# Substitutions in a minibinder against a bacterial transcriptional regulator

The starting design is a 65-residue minibinder of four helices, set against a largely helical surface of its target, a bacterial transcriptional regulator. All structures and binding effects described here are computed, and none has been measured.

Target sequence: MTKDTKEIIIRTLLNIASESQKVTIEEISKRSHITRTTIKNNFKTGVPGIVEYIYLNIVDEVNERLLQYNCEDVTIELLADLLLPVLWQHKEEVHIIFGSQLPFRLIGPISDRTWKWAEKHFNSLIKKHGLANYFTAQELLRYFNAQLITVLTLWLEADIPIAYEKFRPKFIFFMSTSNNELIFKGTK

Starting design: SDRERIRELWAAIRRGSSSSEIYRAFRRLLGDDDDDDDEEIQAWLSSPAGIFFLRIFLYFIEKLS

The predicted pose of the binder on its target:
């Protein structure tokens, strides 16, 4: 029952967005015939919460595919082959996500307590490996996420994006080529 | 070695080991086997979201170190 209610709310949001209208809880409520109170009970942060839920479902699908591989076996080519078809399948939802004002993260909501634990221990590993002068765990994740989203936006911002097979070499090029190689002389 | 411990952690994840087994493998990587049994952290670490976080982070540490 609650799952069916969430699905109706999500579909209504996508319909409003496909018509290039501003998405609001009031408009969702009006079109879906679900009360504003029920919508907020299902998504406590309103429209941003609905968008995050859509995003997390897509991320979870990619993660399930990645779990088939050891960390050391995941190359950028493999990431492209697992990620791009999923995004292509969900390109309408992805378009809405990229147009949102929400912070885009590859990991889902995490409690403050769990996040504090993770930061502490990952930063300890960074220090152990002599990398503390270069980045923190937060900086690394923000940088990777920003790079990934920027590259994907080049593809999916188009009115009619090219097929994921044709985008694949561009994805690999931008994710594999340093600014030093791309823009400067590529010195050591 | 940390590389060997990272491989053991991913082997446990791929086998579908329990949350506590995955957590203990990660604690061995940290060099600390006697931390509290925090169910919330264990559940997160073995969840798809936690594993994705681990994948990105550990990959960059190994590549850059």
């Amino acid at each position: 029952m609650t799952k069916d209610t969430k699905e109706i709310i999500i579909r209504t949001l996508l319909n409003i967005a496909s018509e290039s209208q501003k998405v609001t809880i009031e408009e969702i409520s009006k079109r879906s015939h679900i009360t504003r109170t029920t919508i907020k009970n299902n998504f406590k942060t309103g429209v941003p919460g609905i968008v995050e839920y859509i995003y997390l479902n897509i991320v979870d699908e990619v993660n399930e595919r990645l779990l088939q591989y050891n960390c050391e076996d995941v190359t950028i080519e493999l990431l492209a082959d697992l990620l791009l078809p999923v995004l292509w399948q969900h390109k309408e939802e992805v378009h809405i996500i990229f147009g949102s004002q929400l912070p885009f993260r590859l990991i889902g909501p995490i409690s403050d307590r769990t996040w504090k634990w993770a930061e502490k221990h990952f930063n300890s590993l960074i220090k152990k490996h002599g990398l503390a002068n270069y980045f923190t765990a937060q900086e690394l994740l923000r940088y990777f996420n920003a790079q990934l989203i920027t590259v994907l936006t080049l593809w999916l911002e188009a009115d009619i994006p090219i097929a994921y097979e044709k985008f694949r070499p561009k994805f690999i090029f931008f994710m594999s080529t340093s600014n030093n190689e791309l823009i400067f002389k590529g010195t050591k | 070695s940390d590389r060997e411990r990272i491989r053991e952690l991913w082997a446990a994840i791929r086998r579908g080991s329990s949350s506590s087994e995955i957590y203990r493998a990660f604690r061995r990587l940290l060099g600390d086997d006697d931390d509290d049994d925090d169910e919330e952290i264990q559940a997160w670490l073995s969840s798809p979201a936690g594993i994705f976080f681990l994948r990105i982070f550990l990959y960059f540490i190994e590549k850059l170190s």

Binder helix 4 supplies much of the nonpolar contact, with Phe52, Phe53, Ile56 and Phe57 lying against target residues such as Ile107, Phe122 and Leu141. Helices 2 and 3 gather around the target's Trp117, while the binder's Asp38 and Glu40 form salt bridges with target Arg113. On helix 1, Asp2 pairs with target Lys128, and Arg7 with target Glu72.

Each round alters the best design so far, called the incumbent. Substitutions are always in the binder, and residues numbered above 65 always belong to the target.

## Round 1

With glycine in place of Ala11 and lysine in place of Arg14, the design ranks about the same, so the incumbent stays. Both sites lie on helix 1. Position 11 has no consistent target contact with either residue. Arg14 rests against target Asn70, whereas lysine keeps the positive charge but only grazes Leu67 and Gln68.

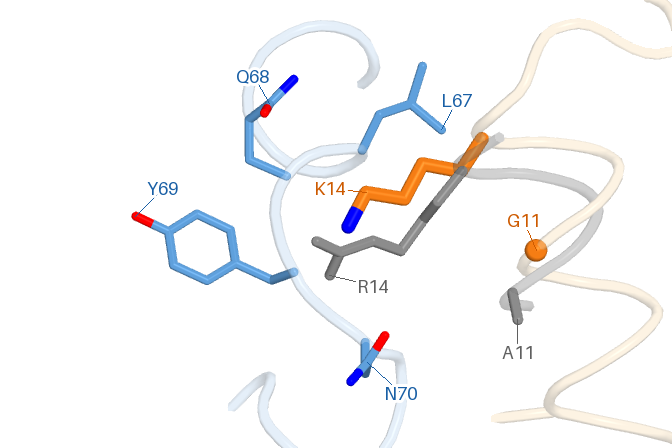
Lysine in place of Arg14 and glycine in place of Ala11, with old side chains gray, new ones orange and target residues Leu67 to Asn70 blue. Throughout, dashed lines are the polar contacts of just the one model drawn; the discussion ignores those that don't recur across predictions.

## Round 2

Methionine in place of Arg7, valine in place of Arg27, phenylalanine in place of Glu40 and leucine in place of Phe53 together rank far worse and are dropped. The variant cannot be placed reliably on the target. It removes the charges that paired with Glu72 and Arg113, along with a ring surrounded by Ile107, Trp115 and Phe122. Any of these losses could matter.

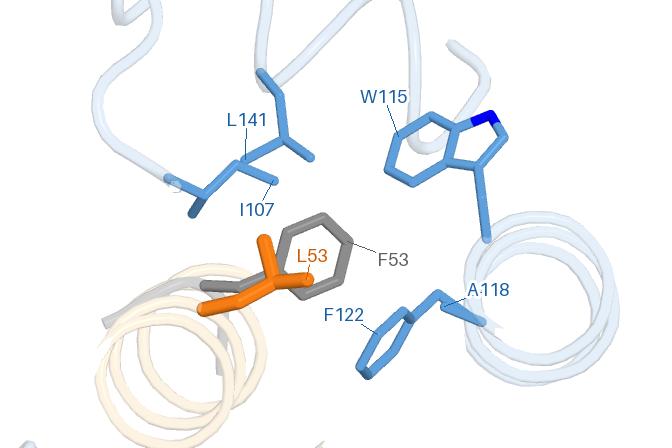
Leucine in place of Phe53, overlaid on the earlier pose among target Ile107, Trp115, Phe122 and Leu141.

## Round 3

Lysine in place of both Arg14 and Glu40 is predicted to bind far more weakly and is discarded. No dependable pose emerges. Since Lys14 is tolerated in round 1, suspicion falls on position 40 in helix 3. Glutamate there hydrogen-bonds to target Ser111 and Thr114 and pairs with Arg113, which would probably repel a lysine.

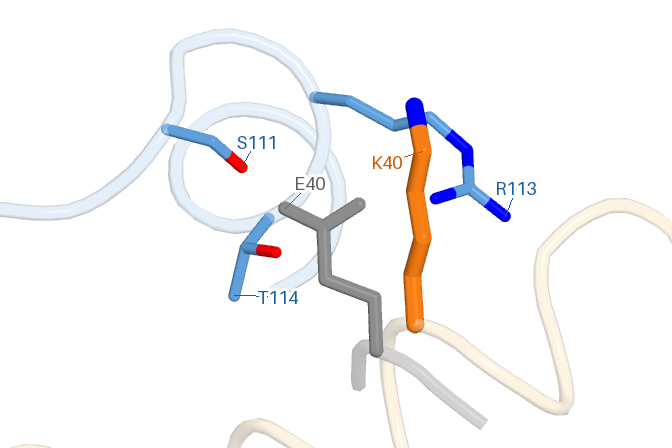
Lysine in place of Glu40, overlaid on the earlier pose beside target Ser111, Arg113 and Thr114.

## Round 4

Valine in place of both Arg14 and Phe52 leaves the ranking essentially unchanged, and neither is kept. Val14 only brushes Leu67 and Tyr69. On helix 4, Val52 still meets the target's Asn63 and Ile107 but falls short of Leu66 and Leu106, so the full reach of the ring seems dispensable here.

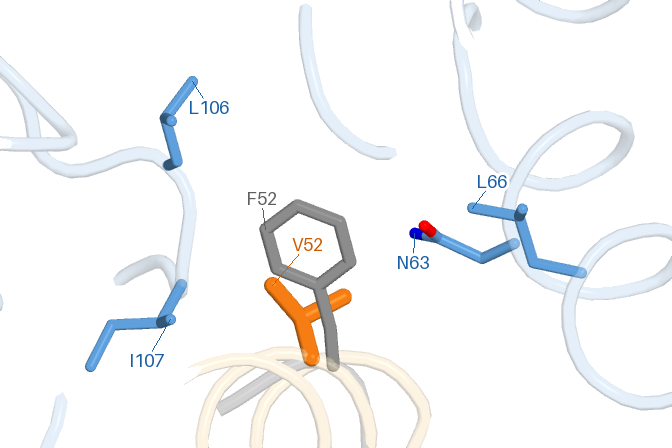
Valine in place of Phe52, near target Asn63, Leu66, Leu106 and Ile107.

## Round 5

Glutamine in place of Arg27 and tyrosine in place of Phe53 perform much like the incumbent in silico and are not adopted. Position 27 makes no lasting contact either way. Tyr53 holds on to Ile107, Trp115 and Leu141 while losing Ala118 and Phe122, suggesting that this nonpolar site accommodates a hydroxyl without rewarding it.

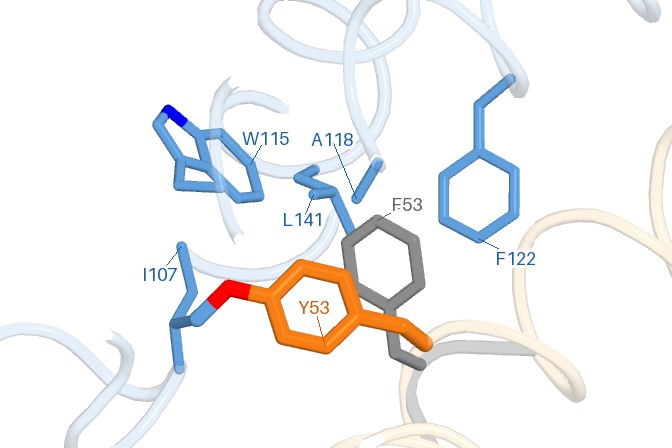
Tyrosine in place of Phe53, among target Ile107, Trp115, Ala118, Phe122 and Leu141.

## Round 6

The calculation is indifferent to methionine in place of Ala49, so alanine remains. Near the start of helix 4, it lightly touches the target's Asn63, Ile107 and Gly108. The longer methionine reaches target Leu56, but binder Phe53 loses Ala118, and the two effects may cancel.

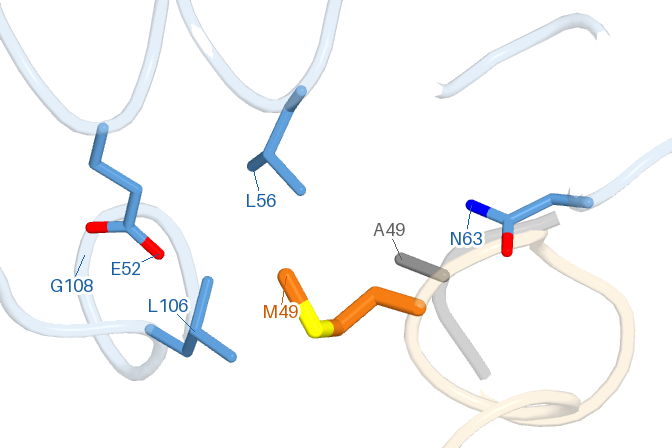
Methionine in place of Ala49, near the target's Leu56, Asn63 and Gly108.

## Round 7

Serine in place of Asp38 ranks about level with the incumbent and is not kept. This loop position gives up its salt bridge to target Arg113, as does binder Glu40, but binder Asp36 forms one instead. The acidic loop appears to have spare partners for the arginine.

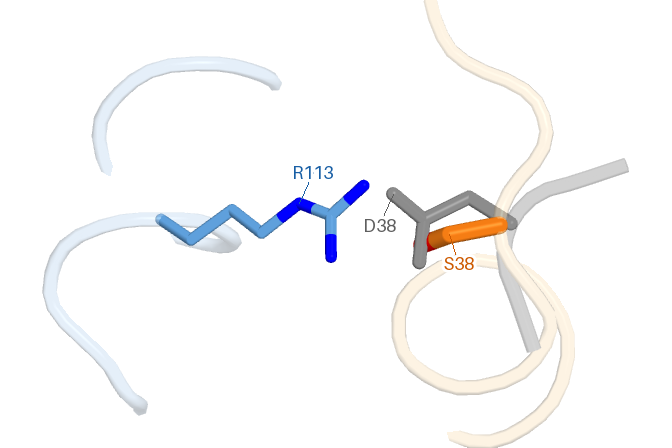
Serine in place of Asp38, beside target Arg113.

## Round 8

Valine in place of Leu30 is predicted to bind about as tightly, and the incumbent stands. Leucine on helix 2 lies against target His121 and Leu125, which the shorter valine scarcely reaches. That packing seems to contribute little.

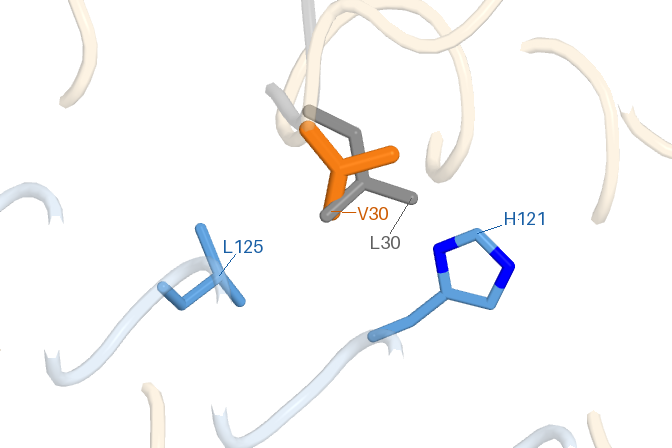
Valine in place of Leu30, near target His121 and Leu125.

## Round 9

Glutamine in place of Asp2, combined with phenylalanine in place of Trp44, underperforms in silico and is set aside. The variant's pose is uncertain. Neutral glutamine cannot reproduce the salt bridge to target Lys128, and phenylalanine offers less surface than the indole that covered Ile110, Thr114 and Ala118. Either could be responsible.

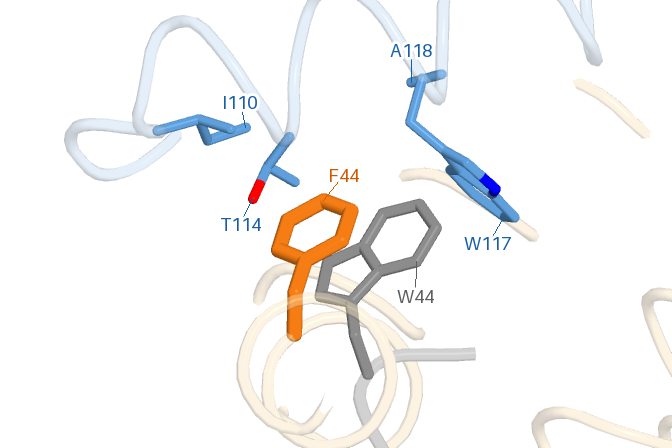
Phenylalanine in place of Trp44, with target Ile110, Thr114, Trp117 and Ala118.

## Round 10

This round puts valine in place of Leu30, glutamate in place of Asp37, and methionine in place of both Phe60 and Leu64. The design ranks better and becomes the incumbent, carrying all four forward.

On helix 4, Met60 keeps the contact with target Leu140 and adds Phe135, while Met64 retains Leu131 and Phe135. Flexible methionines may fit this nonpolar patch more comfortably. Val30, neutral by itself in round 8, touches His121, and Glu37 has no stable partner. Elsewhere, binder Asp33 gains a salt bridge to Lys120. No single substitution can claim the gain.

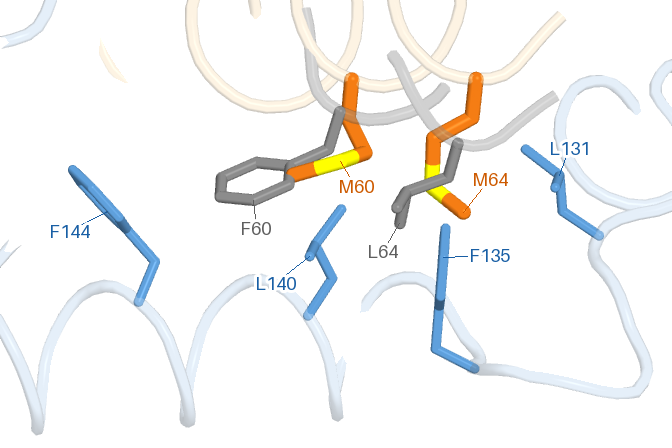
Methionine in place of Phe60 and Leu64, near target Leu131, Phe135, Leu140 and Phe144.

## Round 11

Leucine in place of Arg14 and threonine in place of Ile61 are strongly disfavored by the calculation and are dropped. No trustworthy pose is found. Leucine cannot make the arginine's hydrogen bonds to Asn70 and the Leu67 backbone. Threonine is smaller and more polar than the isoleucine that sat against Leu125, Ile126 and His129. Earlier tolerance of valine at position 14 points tentatively to Thr61.

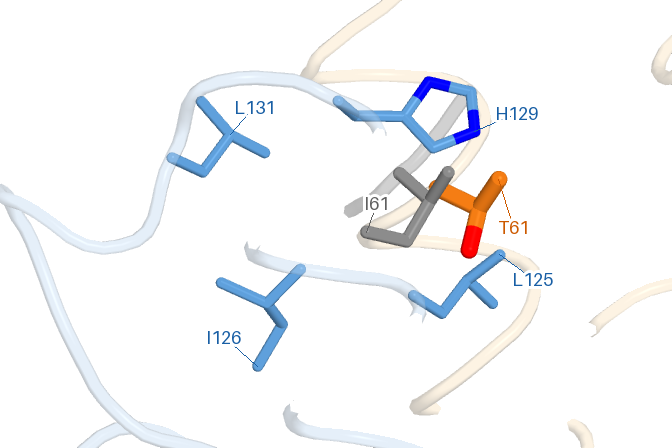
Threonine in place of Ile61, overlaid on the earlier pose beside target Leu125, Ile126 and His129.

## Round 12

With tyrosine in place of Trp44 and leucine in place of Arg55, the design is predicted to bind more tightly and takes over as incumbent.

Tyr44 preserves aromatic packing against Ile110 and Thr114 and adds a hydrogen bond to the backbone of Ile107. Leu55 on helix 4 surrenders a hydrogen bond to the Leu66 backbone but nestles against the target's Asn63, Leu66 and Leu67. A nonpolar side chain plausibly suits those leucines, although the two substitutions cannot be weighed separately.

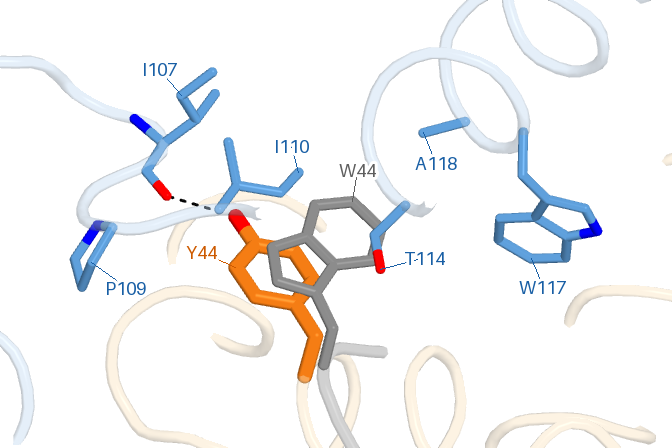
Tyrosine in place of Trp44, near target Ile107, Ile110 and Thr114.

## Round 13

Arginine in place of Lys63 makes no appreciable difference to the ranking, so lysine stays. Lysine here, late in helix 4, has no regular partner, while arginine hydrogen-bonds to the target backbone at Glu72 and Val74. Such bonds may do little more than replace bonds to water.

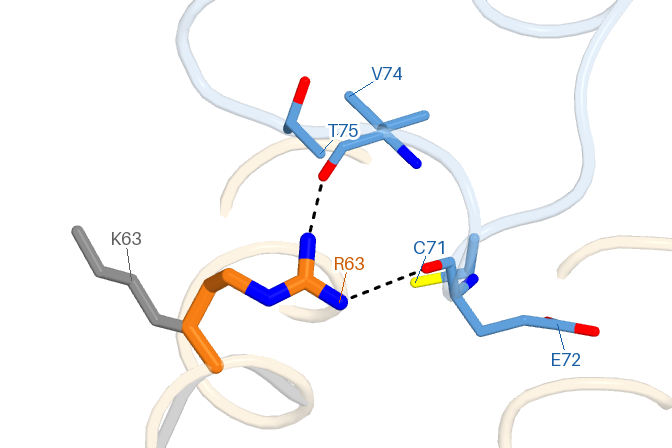
Arginine in place of Lys63, near target Cys71, Glu72, Val74 and Thr75.

## Round 14

Phenylalanine in place of Ile41 and methionine in place of Glu62 outperform the incumbent in silico, and both are carried forward.

On helix 3, Phe41 loses Thr114 but sets an aromatic ring against target Trp117. On helix 4, Met62 touches Cys71 and Glu72 just as glutamate did, without holding a negative charge beside the acidic Glu72. Ring packing, relief of repulsion or both could explain the gain, which comes despite the loss of binder Asp38's salt bridge to Arg113.

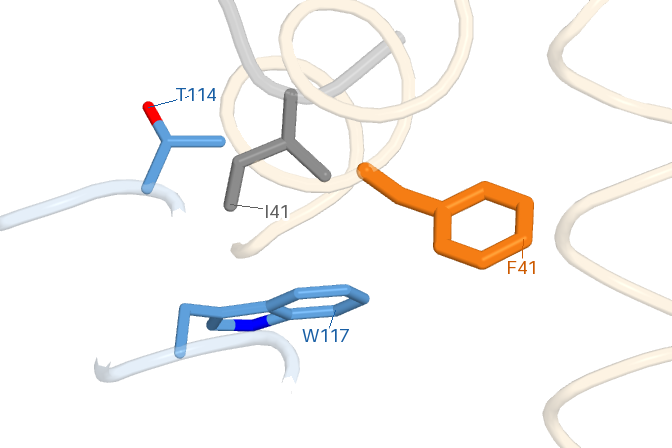
Phenylalanine in place of Ile41, beside target Thr114 and Trp117.

## Round 15

Aspartate in place of Leu29 ranks worse and is rejected. Leucine on helix 2 leans on target Leu125, and its backbone hydrogen-bonds to Lys128. Aspartate does neither and merely skims His121. Binder Phe57 also loses Leu125, suggesting that a charge disturbs this nonpolar cluster.

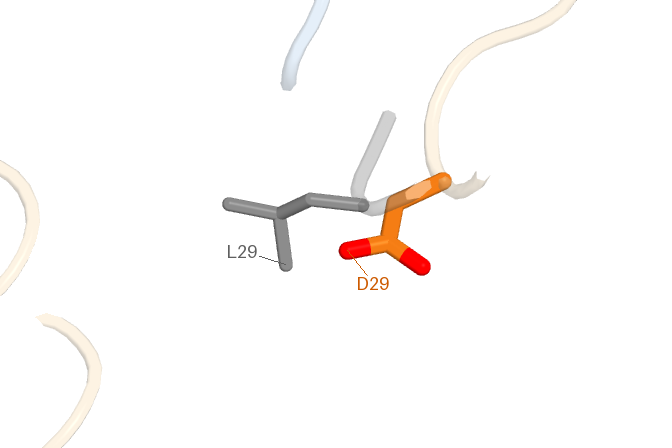
Aspartate in place of Leu29, with the old binder overlaid on the new pose and no target residue near enough to draw.

## Round 16

The calculation favors methionine in place of Ile61, making this design the incumbent. Isoleucine touched target His129, whereas methionine lies against Trp117 and Phe122, and the binder shifts on the target. Binder Asp2 accordingly leaves Lys128 and His129 for Trp117 and His121.

Unlike the threonine tried earlier, methionine is long, unbranched and nonpolar, which may let it settle against the two rings. The substitution acts alone, but its benefit could come from the whole rearranged interface.

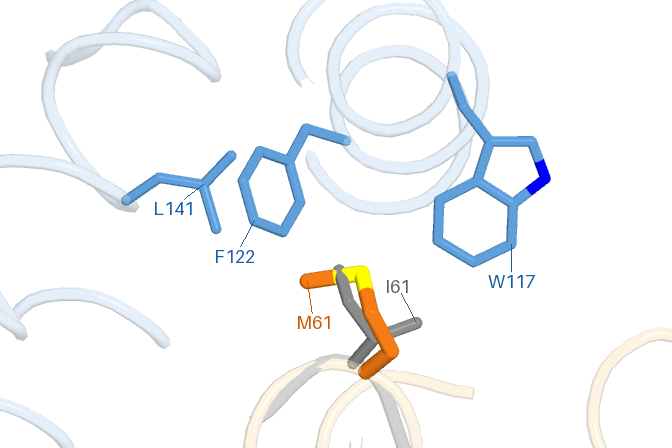
Methionine in place of Ile61 near target Trp117, Phe122 and Leu141, with the old binder overlaid on the new pose.

## Round 17

Glutamine in place of Phe41 is predicted to bind more weakly, so phenylalanine stays. In the incumbent's shifted pose, the ring rests on Pro109, Ile110 and Arg113. Glutamine instead hydrogen-bonds to Trp117, the binder moves again, and its Asp2 loses Trp117 and His121. The polar contact apparently cannot make up for the lost packing.

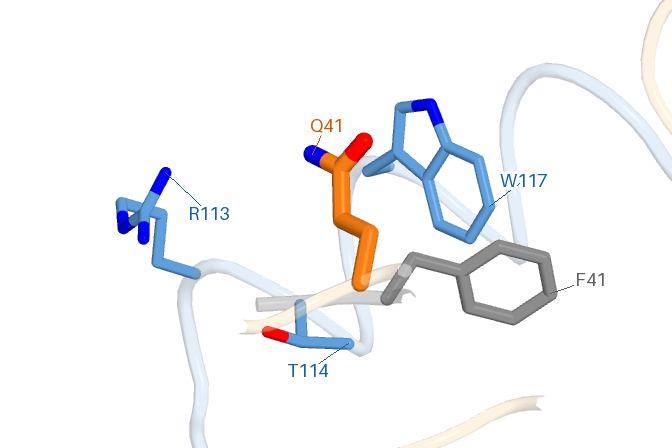
Glutamine in place of Phe41 near target Arg113, Thr114 and Trp117, with the old binder overlaid on the new pose.

## Round 18

Leucine in place of Phe41, together with tryptophan in place of Tyr44, underperforms in silico, and neither is retained. The pose changes, with Leu41 lying against Thr114 and Trp117. Trp44 keeps Ile110 but lacks the tyrosine's hydrogen bond, which in the incumbent goes to the Leu106 backbone. Both positions lose Pro109, so the incumbent's two rings may help hold its pose.

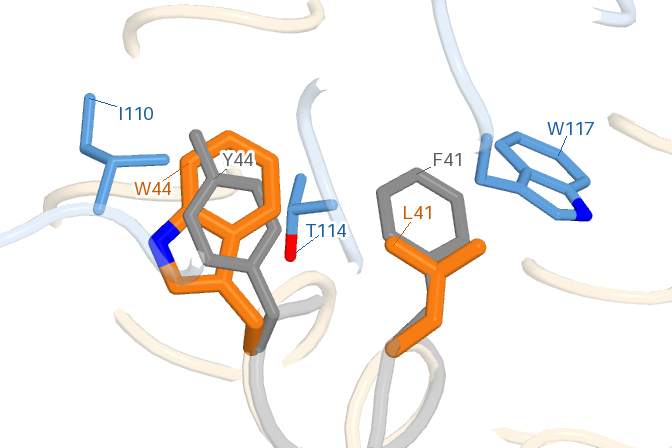
Leucine in place of Phe41 and tryptophan in place of Tyr44 near target Ile110, Thr114 and Trp117, with the old binder overlaid on the new pose.

## The final design and what the target favors

The best design is the one from round 16, which ranks far better than the start. It carries Val30, Glu37, Phe41, Tyr44, Leu55, Met60, Met61, Met62 and Met64.

Final design: SDRERIRELWAAIRRGSSSSEIYRAFRRLVGDDDDDEDEEFQAYLSSPAGIFFLLIFLYMMMKMS

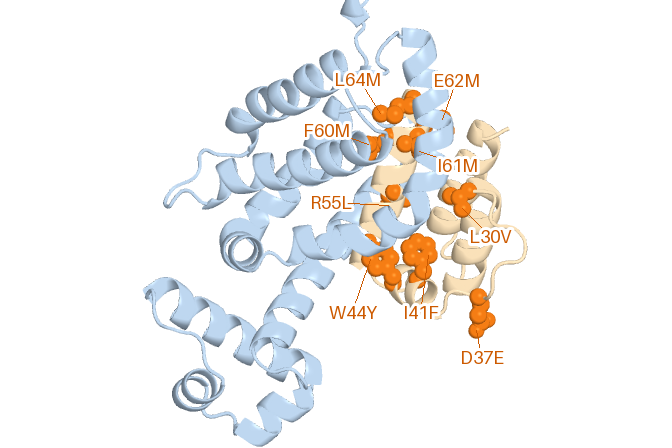
The final complex, with the target pale blue, the binder pale orange and side chains that differ from the start as orange spheres.

The predictions favor a broad nonpolar face on binder helix 4. Phe52, Phe53, Ile56 and Phe57 form its core, meeting target residues that include Leu66, Ile107, Trp117 and Leu148. Around them, the favored designs have leucine at position 55 and methionines at 60, 61, 62 and 64, though only Met61 shows its benefit in isolation.

On helix 3, the predictions favor phenylalanine at 41 and tyrosine at 44, covering target Pro109 and Ile110 and offering a hydrogen bond to the nearby backbone. Polar contacts complete the interface, with binder Asp38 and Glu40 facing Arg113, binder Arg7 facing Glu72, and binder Asp2 bonding to His121.

The calculations argue against aspartate at 29 and glutamine at 41, and less directly against a positive charge at 40 or a small polar residue at 61. An added contact alone, as at binder positions 49 and 63, brings no predicted gain, so each substitution is best judged by how the whole binder sits afterward.